# Antibody Fv variants against mRNA interferase RelE/StbE

Target, mRNA interferase RelE/StbE from a Methanofollis species: MIWRIVITPGAERDFTRFQLHEKQRIKNRLYQLAEEPHPRRHLKKLKGHQDSPLYSLRVGRFRILLALEDDTLVIIVIEIGDRRNIYKSY

Starting Fv, numbered sequentially along each chain: VH: EVQLVESGGGLVKPGGSLKLSCAASGFTFSDYHMSWVRQTPEKRLEWVATISAGGGNTYYPDSVKGRFTISRDNAKNSLYLQMSSLRSEDTAMYYCARFPTGVLNGDIRNYWGQGTSVTVSS VL: EIVLTQSPALMAASPGEKVTITCSVSLSITSDPLFWYQQKSETSPKPWIYGASKLESGVPVRFSGSGSGTSYSLTISSMEAEDAATYYCQQLFDYPLTFGGGTKLEIK

In silico complex, binder last:
Amino acid sequence: MIWRIVITPGAERDFTRFQLHEKQRIKNRLYQLAEEPHPRRHLKKLKGHQDSPLYSLRVGRFRILLALEDDTLVIIVIEIGDRRNIYKSY
Amino acid sequence: EVQLVESGGGLVKPGGSLKLSCAASGFTFSDYHMSWVRQTPEKRLEWVATISAGGGNTYYPDSVKGRFTISRDNAKNSLYLQMSSLRSEDTAMYYCARFPTGVLNGDIRNYWGQGTSVTVSS
Amino acid sequence: EIVLTQSPALMAASPGEKVTITCSVSLSITSDPLFWYQQKSETSPKPWIYGASKLESGVPVRFSGSGSGTSYSLTISSMEAEDAATYYCQQLFDYPLTFGGGTKLEIK
């Protein structure tokens, strides 16, 4: 299955803080994820959001906060942060 | 405005080779997956190849796998299709296309070039 | 491989007549990766409907798209002579990417 990737305004602002090669590395990993038969196998499900599950994807020193919309095959990129930083309420 | 302009078509004998080019403009080429599609003389539309925005992943139907190679040069905004071991059934109009696969907050529409003709005949 | 079967392969309609063209999909798919093209002779296919139901810029409002799962339709509410063309559906749901066989629509 082929997923479409949507970047939220918050995640778009996160991108502005990164160097070009870091942005490209993150984008390439997201493209690979979007074309995996079972994208959840590469993701860590985050606790505390049972009605609207959230996931984490690791790319080098970065963590990417995701939501998945199965009915439309959309991967929503919510937040991108350095792994040494703690996700806000996630 | 998105523009896709194909070139490099022509007449070639069975077993021969041909390289198609597509010049892209009006968008950030490196943000988008790119594809080749062909239309046979019988008017059947067939997908031929797709390459990821960064160039790291390529996809082909079984009918051309091992004979065709899609590539891109993001610095030149150019897409290529190297065709080899050509057969008469490869005769078609070849189109460069931008399909919204793998798009990151991009335009979800399809864009096609005007095509370049390939004829494989003795 | 996802097979798209268009019906009918050939049809004609009088001016003002309602036209419905169908695209049957061999597996249930989502609607966003379902597209329609219009092609007139000696030209490239033109993107016509995207996301199963959304009209491309410049497409007359008499056109509409609908459907879900395994069945999709392109409808012309009132046929006009300029609508005579071949219409193709396409799916981008999974590789290999595939097209329908086309429906040739003629004016009576």

All structures and binding effects described here were computed, not measured.

## CDR-H2 and CDR-L3 at the helical face

The first variant carried heavy G54->T in CDR-H2, where glycine only grazed the target's helical residues Q24 and N28. Binding was predicted to improve, and the variant became the parent sequence. Threonine packed against Q24 and K27 and hydrogen-bonded to N28, although the heavy D31 salt bridge to K27 and the light Y95 hydrogen bond to E35 disappeared. Its methyl and hydroxyl groups probably suited a surface offering both carbon chains and polar tips.

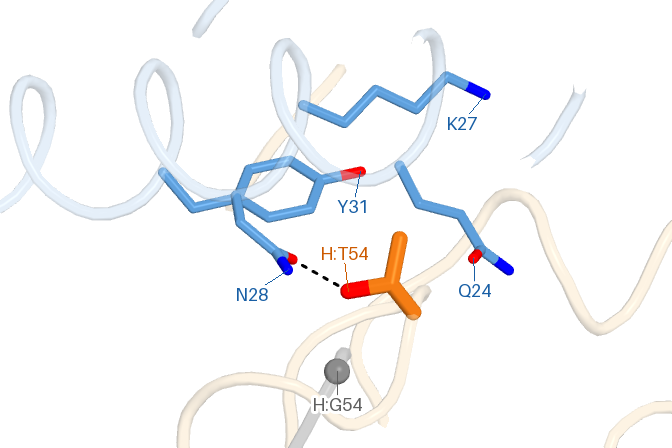
Heavy G54->T near target Q24, K27, N28 and Y31, with the old residue gray, the new one orange and target residues blue. Only one of the repeated predictions is pictured each time, with dashes for its possible hydrogen bonds; the text goes by what most predictions agree on, which may be fewer bonds.

Light Y95->Q replaced a CDR-L3 ring that lay against target I2 and E35. The mutation was predicted to make the binder less potent, and was dropped. Glutamine still packed on I2 and hydrogen-bonded to E35, but that bond apparently did not repay the loss of the broad aromatic surface.

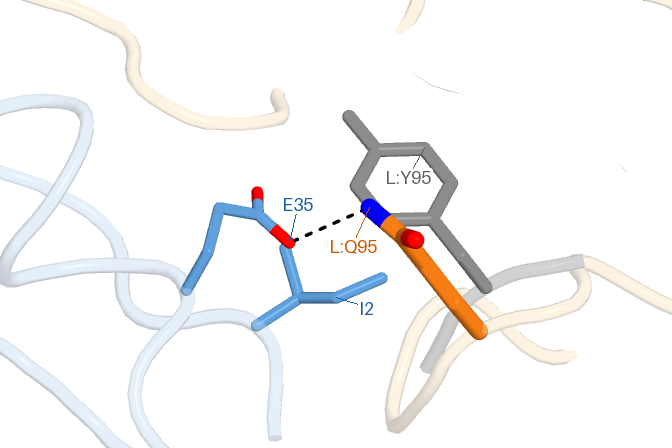
Light Y95->Q beside target I2 and E35.

## CDR-H3 along the target strand

Heavy I108->V shortened a side chain that only brushed target R4. The binder was expected to bind about as tightly, so the parent sequence stayed. Valine was just as peripheral, suggesting that the missing carbon had done little.

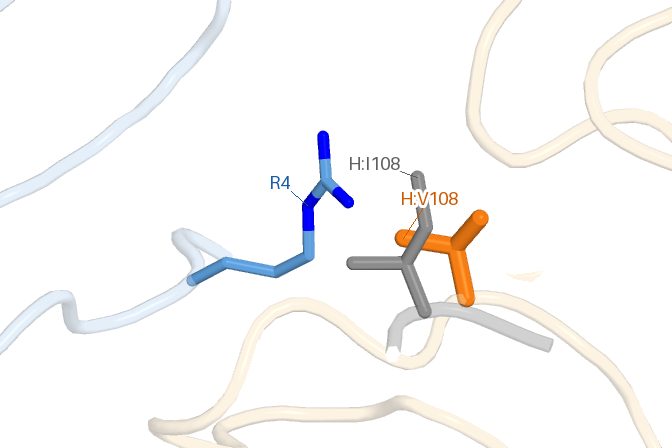
Heavy I108->V near target R4.

Heavy L104->E put a charge where leucine, in the parent model, had only faint contact with target I5. Predicted binding persisted essentially unchanged, and leucine was kept. Glutamate packed on I7 and K27, formed a salt bridge with K27 and hydrogen-bonded to Y31. The cost of stripping water from a carboxylate may have cancelled those gains.

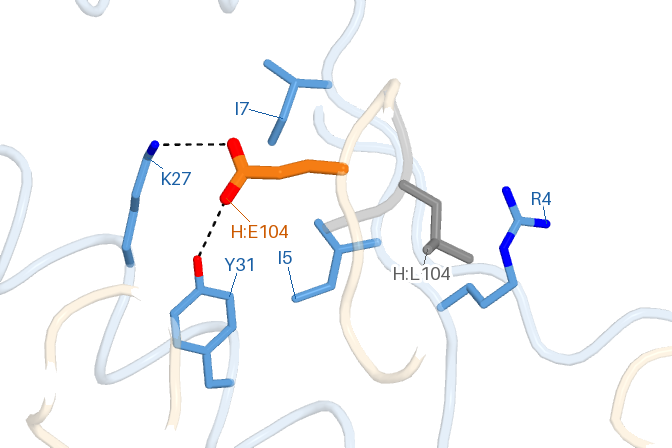
Heavy L104->E among target R4, I5, I7, K27 and Y31.

Heavy G102->S added a small polar side chain where glycine skimmed target I5 and Y31. The variant was modelled as about equally potent and was not adopted. Serine hydrogen-bonded to the W3 backbone and to E35, while heavy N57 gained a bond to target N28 and light Y95 regained its bond to E35. These may merely have replaced bonds to water.

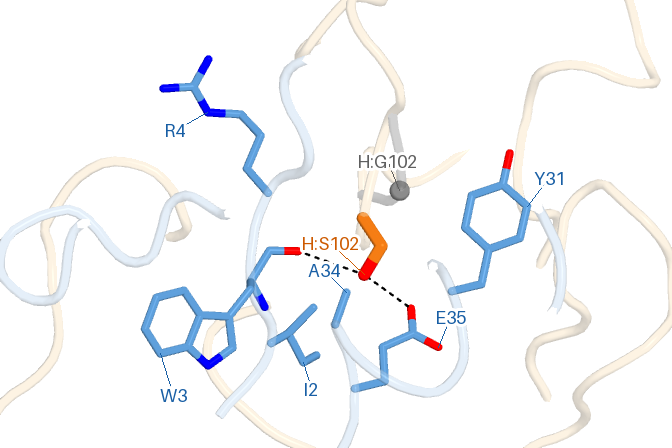
Heavy G102->S near target I2, W3, R4, Y31 and E35.

Heavy G102->Y placed a large ring at the same lightly contacting position. The binder was expected to bind less tightly, and glycine stayed. Tyrosine packed on target I5 and Y31, heavy V103 packed on R4, and the heavy D31 salt bridge to K27 returned. These gains did not explain the decline; possibly the loop accommodated a small residue but was strained by a bulky one.

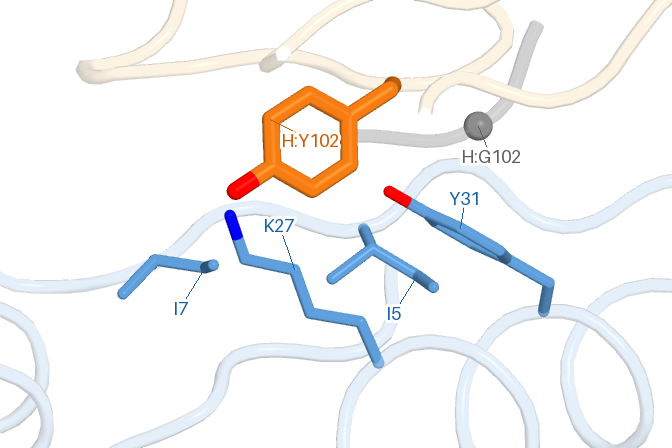
Heavy G102->Y beside target I5, I7, K27 and Y31.

## Polar contacts around the rim

Heavy N105->L was paired with light L92->V. The CDR-H3 asparagine had packed on target I7 and hydrogen-bonded to its backbone and to E12, whereas the CDR-L3 leucine hardly reached I2. Predicted binding deteriorated, and the pair was discarded. The variant could not be placed reliably on the target. Leucine cannot make asparagine's side-chain hydrogen bonds, but either mutation could have been responsible.

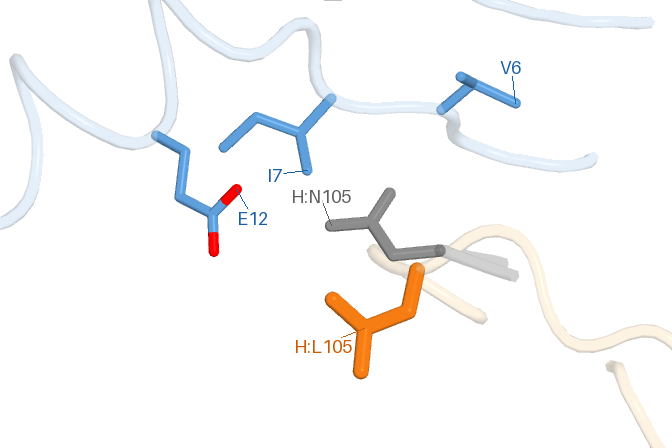
Heavy N105->L with target V6, I7 and E12.

The next variant combined heavy T54->D and light D94->V. Threonine had engaged target Q24, K27 and N28, and the CDR-L3 aspartate had packed on M1 and hydrogen-bonded to its backbone. The binder was predicted to be far less potent, and neither mutation was kept. No dependable pose emerged. Disturbing separate anchors at once may have been too costly, though their shares could not be separated.

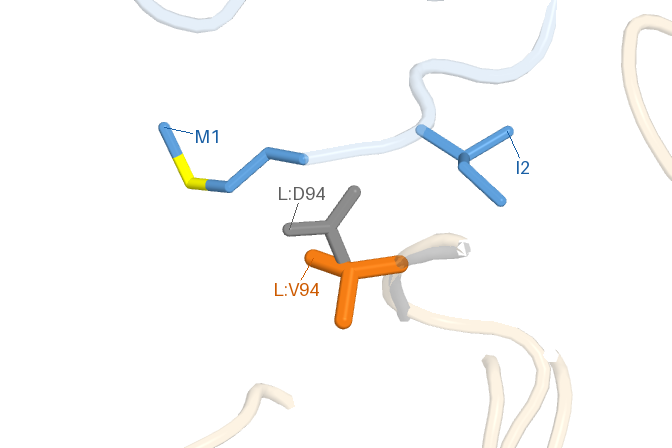
Light D94->V near target M1 and I2, with the variant laid onto the earlier design's pose.

Heavy T54->I, alone, changed the same threonine that sat against target Q24, K27 and N28. Looser binding was expected, so threonine stayed. Isoleucine packed on N28 and Q32 instead, with no hydrogen bond, and heavy N105 lost its bond to target E12. Since both are branched, the comparison suggested that threonine's hydroxyl or smaller size mattered.

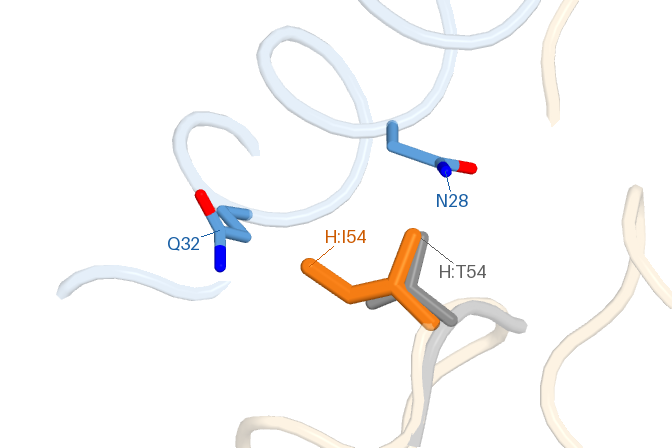
Heavy T54->I near target N28 and Q32, with the old binder laid onto the new pose.

Heavy T101->N and heavy N105->D both altered CDR-H3, where threonine packed on target I2 and asparagine bonded to the I7 backbone and E12. Predicted binding deteriorated sharply, and the parent sequence was retained. The modelled pose was too uncertain to give contacts. Aspartate lacks asparagine's hydrogen-bond donor and could repel E12, but lost packing on I2 might also have contributed.

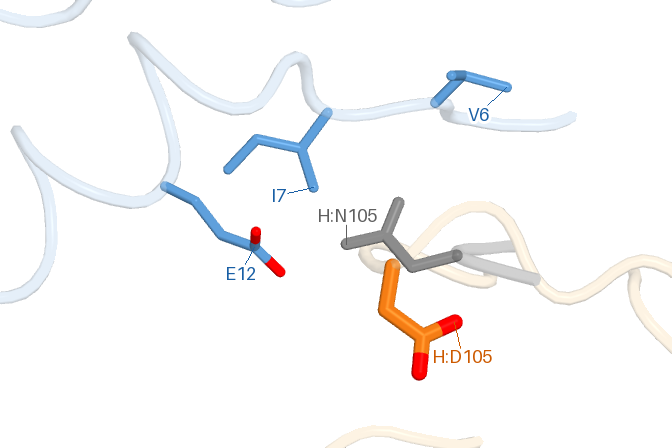
Heavy N105->D with target V6, I7 and E12.

## CDR-H2, CDR-L1 and CDR-L3 from Y31 to the N-terminus

Heavy A53->S and heavy Y59->R changed CDR-H2 residues that rested on target Y31 and E35, respectively. Together they were predicted to make the binder more potent, and this variant became the parent sequence. Serine kept the packing on Y31 and added a hydrogen bond to it, while arginine formed a salt bridge with E35. Both plausibly complemented the polar groups on this helix, but neither was tried alone.

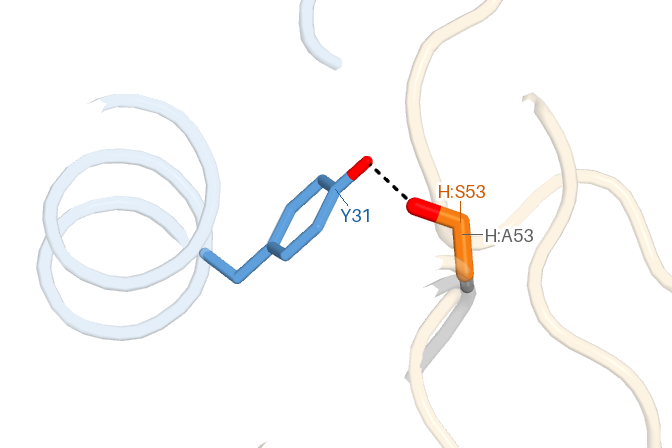
Heavy A53->S beside target Y31.

Light F93->V shrank a CDR-L3 residue that packed on target M1 and L73 and made a backbone-to-backbone hydrogen bond with I2. The binder was expected to bind less tightly, and phenylalanine was kept. Valine preserved the backbone bond and the M1 contact but no longer reached L73. The ring probably served to span this hydrophobic patch.

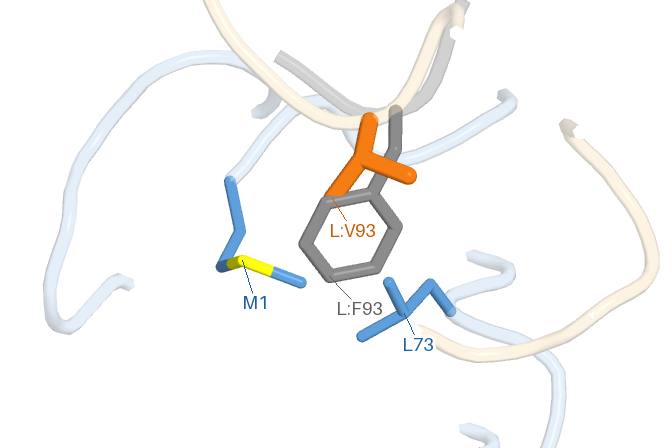
Light F93->V with target M1 and L73.

Heavy S52->I came with light D94->E. The CDR-H2 serine had lain against target Y31, and the aspartate had packed on M1 and bonded to its backbone. Computed binding worsened, and both were dropped. Isoleucine still packed on Y31, but glutamate only grazed M1 and I2. Elsewhere, heavy T54 gained packing on N28 and heavy L104 lost it on R4. The longer acid may have overshot the M1 backbone, although crowding by isoleucine could not be excluded.

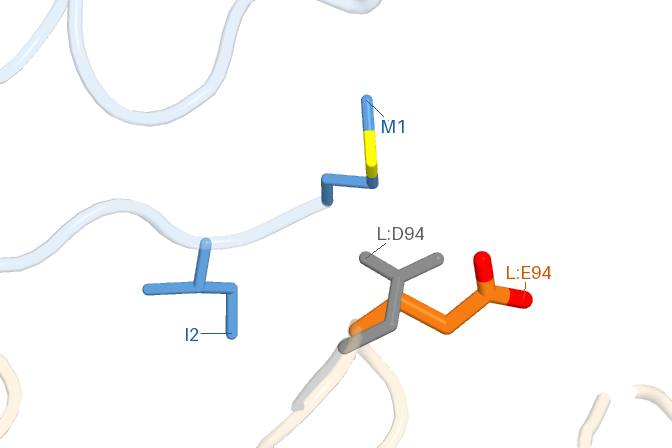
Light D94->E near target M1 and I2.

Light D32->N neutralized a CDR-L1 residue that packed on target R4 and formed a salt bridge with it. The variant was predicted to be less potent and was set aside. Asparagine scarcely touched R4. Heavy S52 lost packing on Y31 and heavy V103 on I5 and I7, while heavy L104 gained it on Y31. Because the two side chains are nearly the same size, the lost charge was the likely cause.

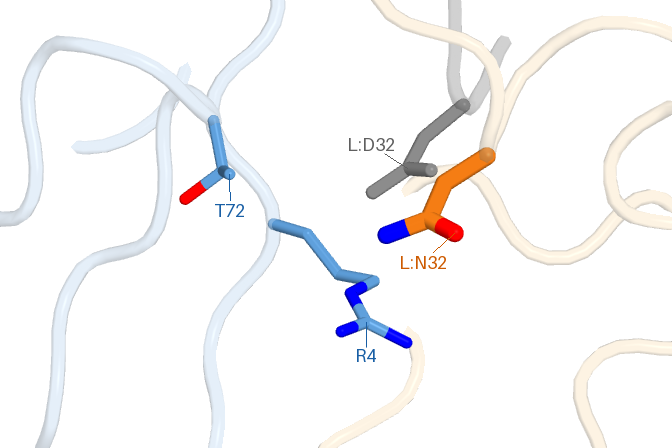
Light D32->N near target R4 and T72.

Light L92->V was now made alone, trimming the leucine that marginally contacted target I2. Weaker binding was expected, and leucine stayed. Valine's contact was equally slight, but heavy V103 lost its packing on target I5. Direct contacts explained little; leucine may have supported the neighboring loops. This mutation could therefore also have contributed to the earlier decline alongside heavy N105->L.

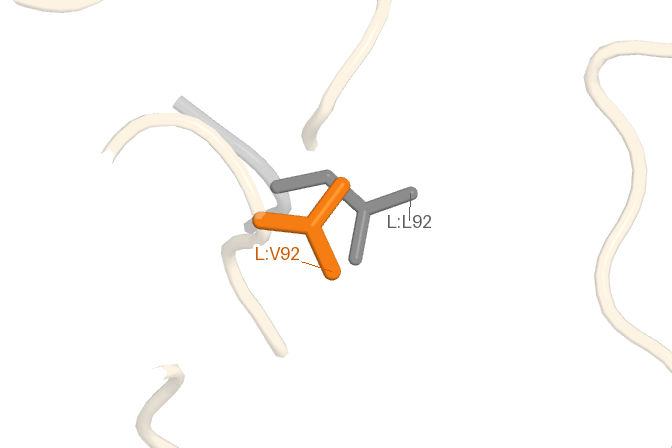
Light L92->V, with no target residue close enough to be drawn.

## CDR-H3 between strand and helix

Heavy V103->I extended a side chain that packed on target I5, I7 and Y31. Predicted binding improved, and the variant became the parent sequence. Isoleucine kept those contacts and also reached K27. Heavy P100 gained a backbone hydrogen bond to R4, while heavy N105 lost its bond to the I7 backbone. The extra carbon probably filled the hydrophobic space between strand and helix more completely.

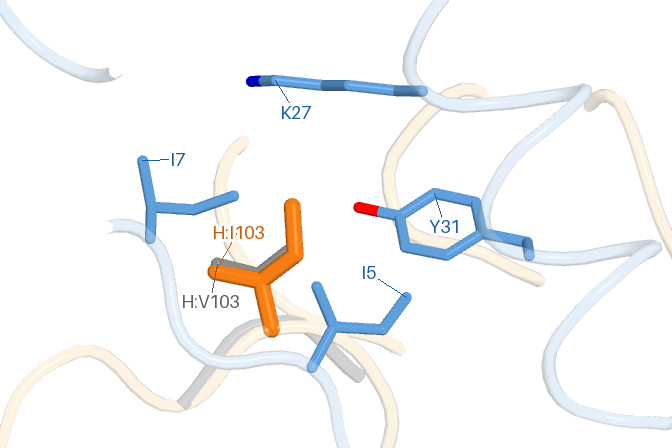
Heavy V103->I among target I5, I7, K27 and Y31.

Heavy T101->I replaced a threonine that by then had no persistent target contact. The mutation was predicted to make the binder more potent and was carried forward. Isoleucine only brushed target I2. Light D32 regained its packing and salt bridge with R4, absent from the immediate parent's model, and the heavy P100 bond to R4 disappeared. The benefit may have been indirect, through the positioning of CDR-H3.

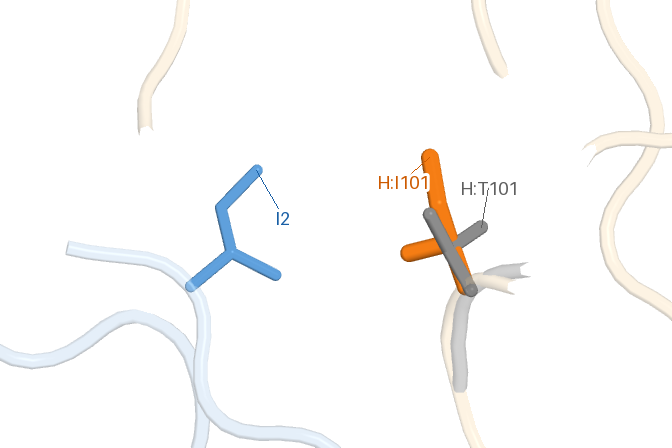
Heavy T101->I near target I2.

## The resulting interface

The best design carried heavy A53->S, G54->T, Y59->R, T101->I and V103->I. It was predicted to bind far better than the starting Fv, with a confidently modelled interface.

Final sequence: VH: EVQLVESGGGLVKPGGSLKLSCAASGFTFSDYHMSWVRQTPEKRLEWVATISSTGGNTRYPDSVKGRFTISRDNAKNSLYLQMSSLRSEDTAMYYCARFPIGILNGDIRNYWGQGTSVTVSS VL: EIVLTQSPALMAASPGEKVTITCSVSLSITSDPLFWYQQKSETSPKPWIYGASKLESGVPVRFSGSGSGTSYSLTISSMEAEDAATYYCQQLFDYPLTFGGGTKLEIK

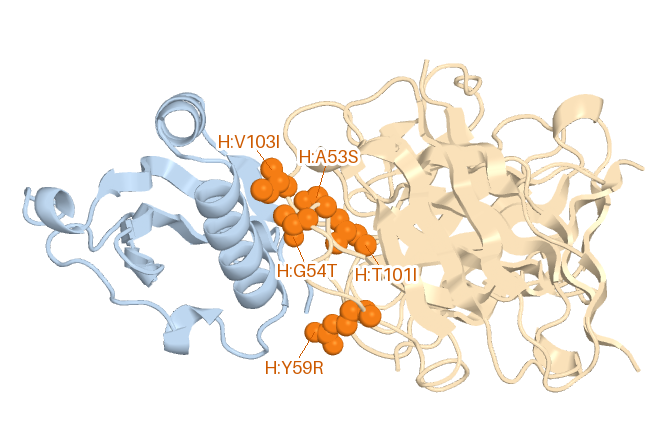
The whole final complex, with the target pale blue, the binder pale orange and side chains that differ from the start as orange spheres.

The predictions favored a hydrophobic center with well-matched polar partners around it. Heavy I103 filled the space among target I5, I7, K27 and Y31, while the backbones of heavy G102 and L104 hydrogen-bonded to I5. Isoleucine was also preferred at heavy 101. On the helix, the models favored small hydroxyl-bearing residues, heavy T54 at N28 and heavy S53 at Y31, the latter together with a positive heavy R59 opposite E35.

Near the target's N-terminus, they favored a negative light D32 against R4, aromatic light F93 across M1 and L73, and aromatic light Y95 over I2 and E35, with the short light D94 retained at the M1 backbone.

The predictions argued against shrinking those rings or light L92, neutralizing light D32, and putting a bulky ring at heavy 102 or isoleucine at heavy 54. Replacing heavy N105 or light D94 also fared poorly, though only in paired mutations. Extra hydrogen bonds or salt bridges from heavy 102 and 104 brought no predicted gain.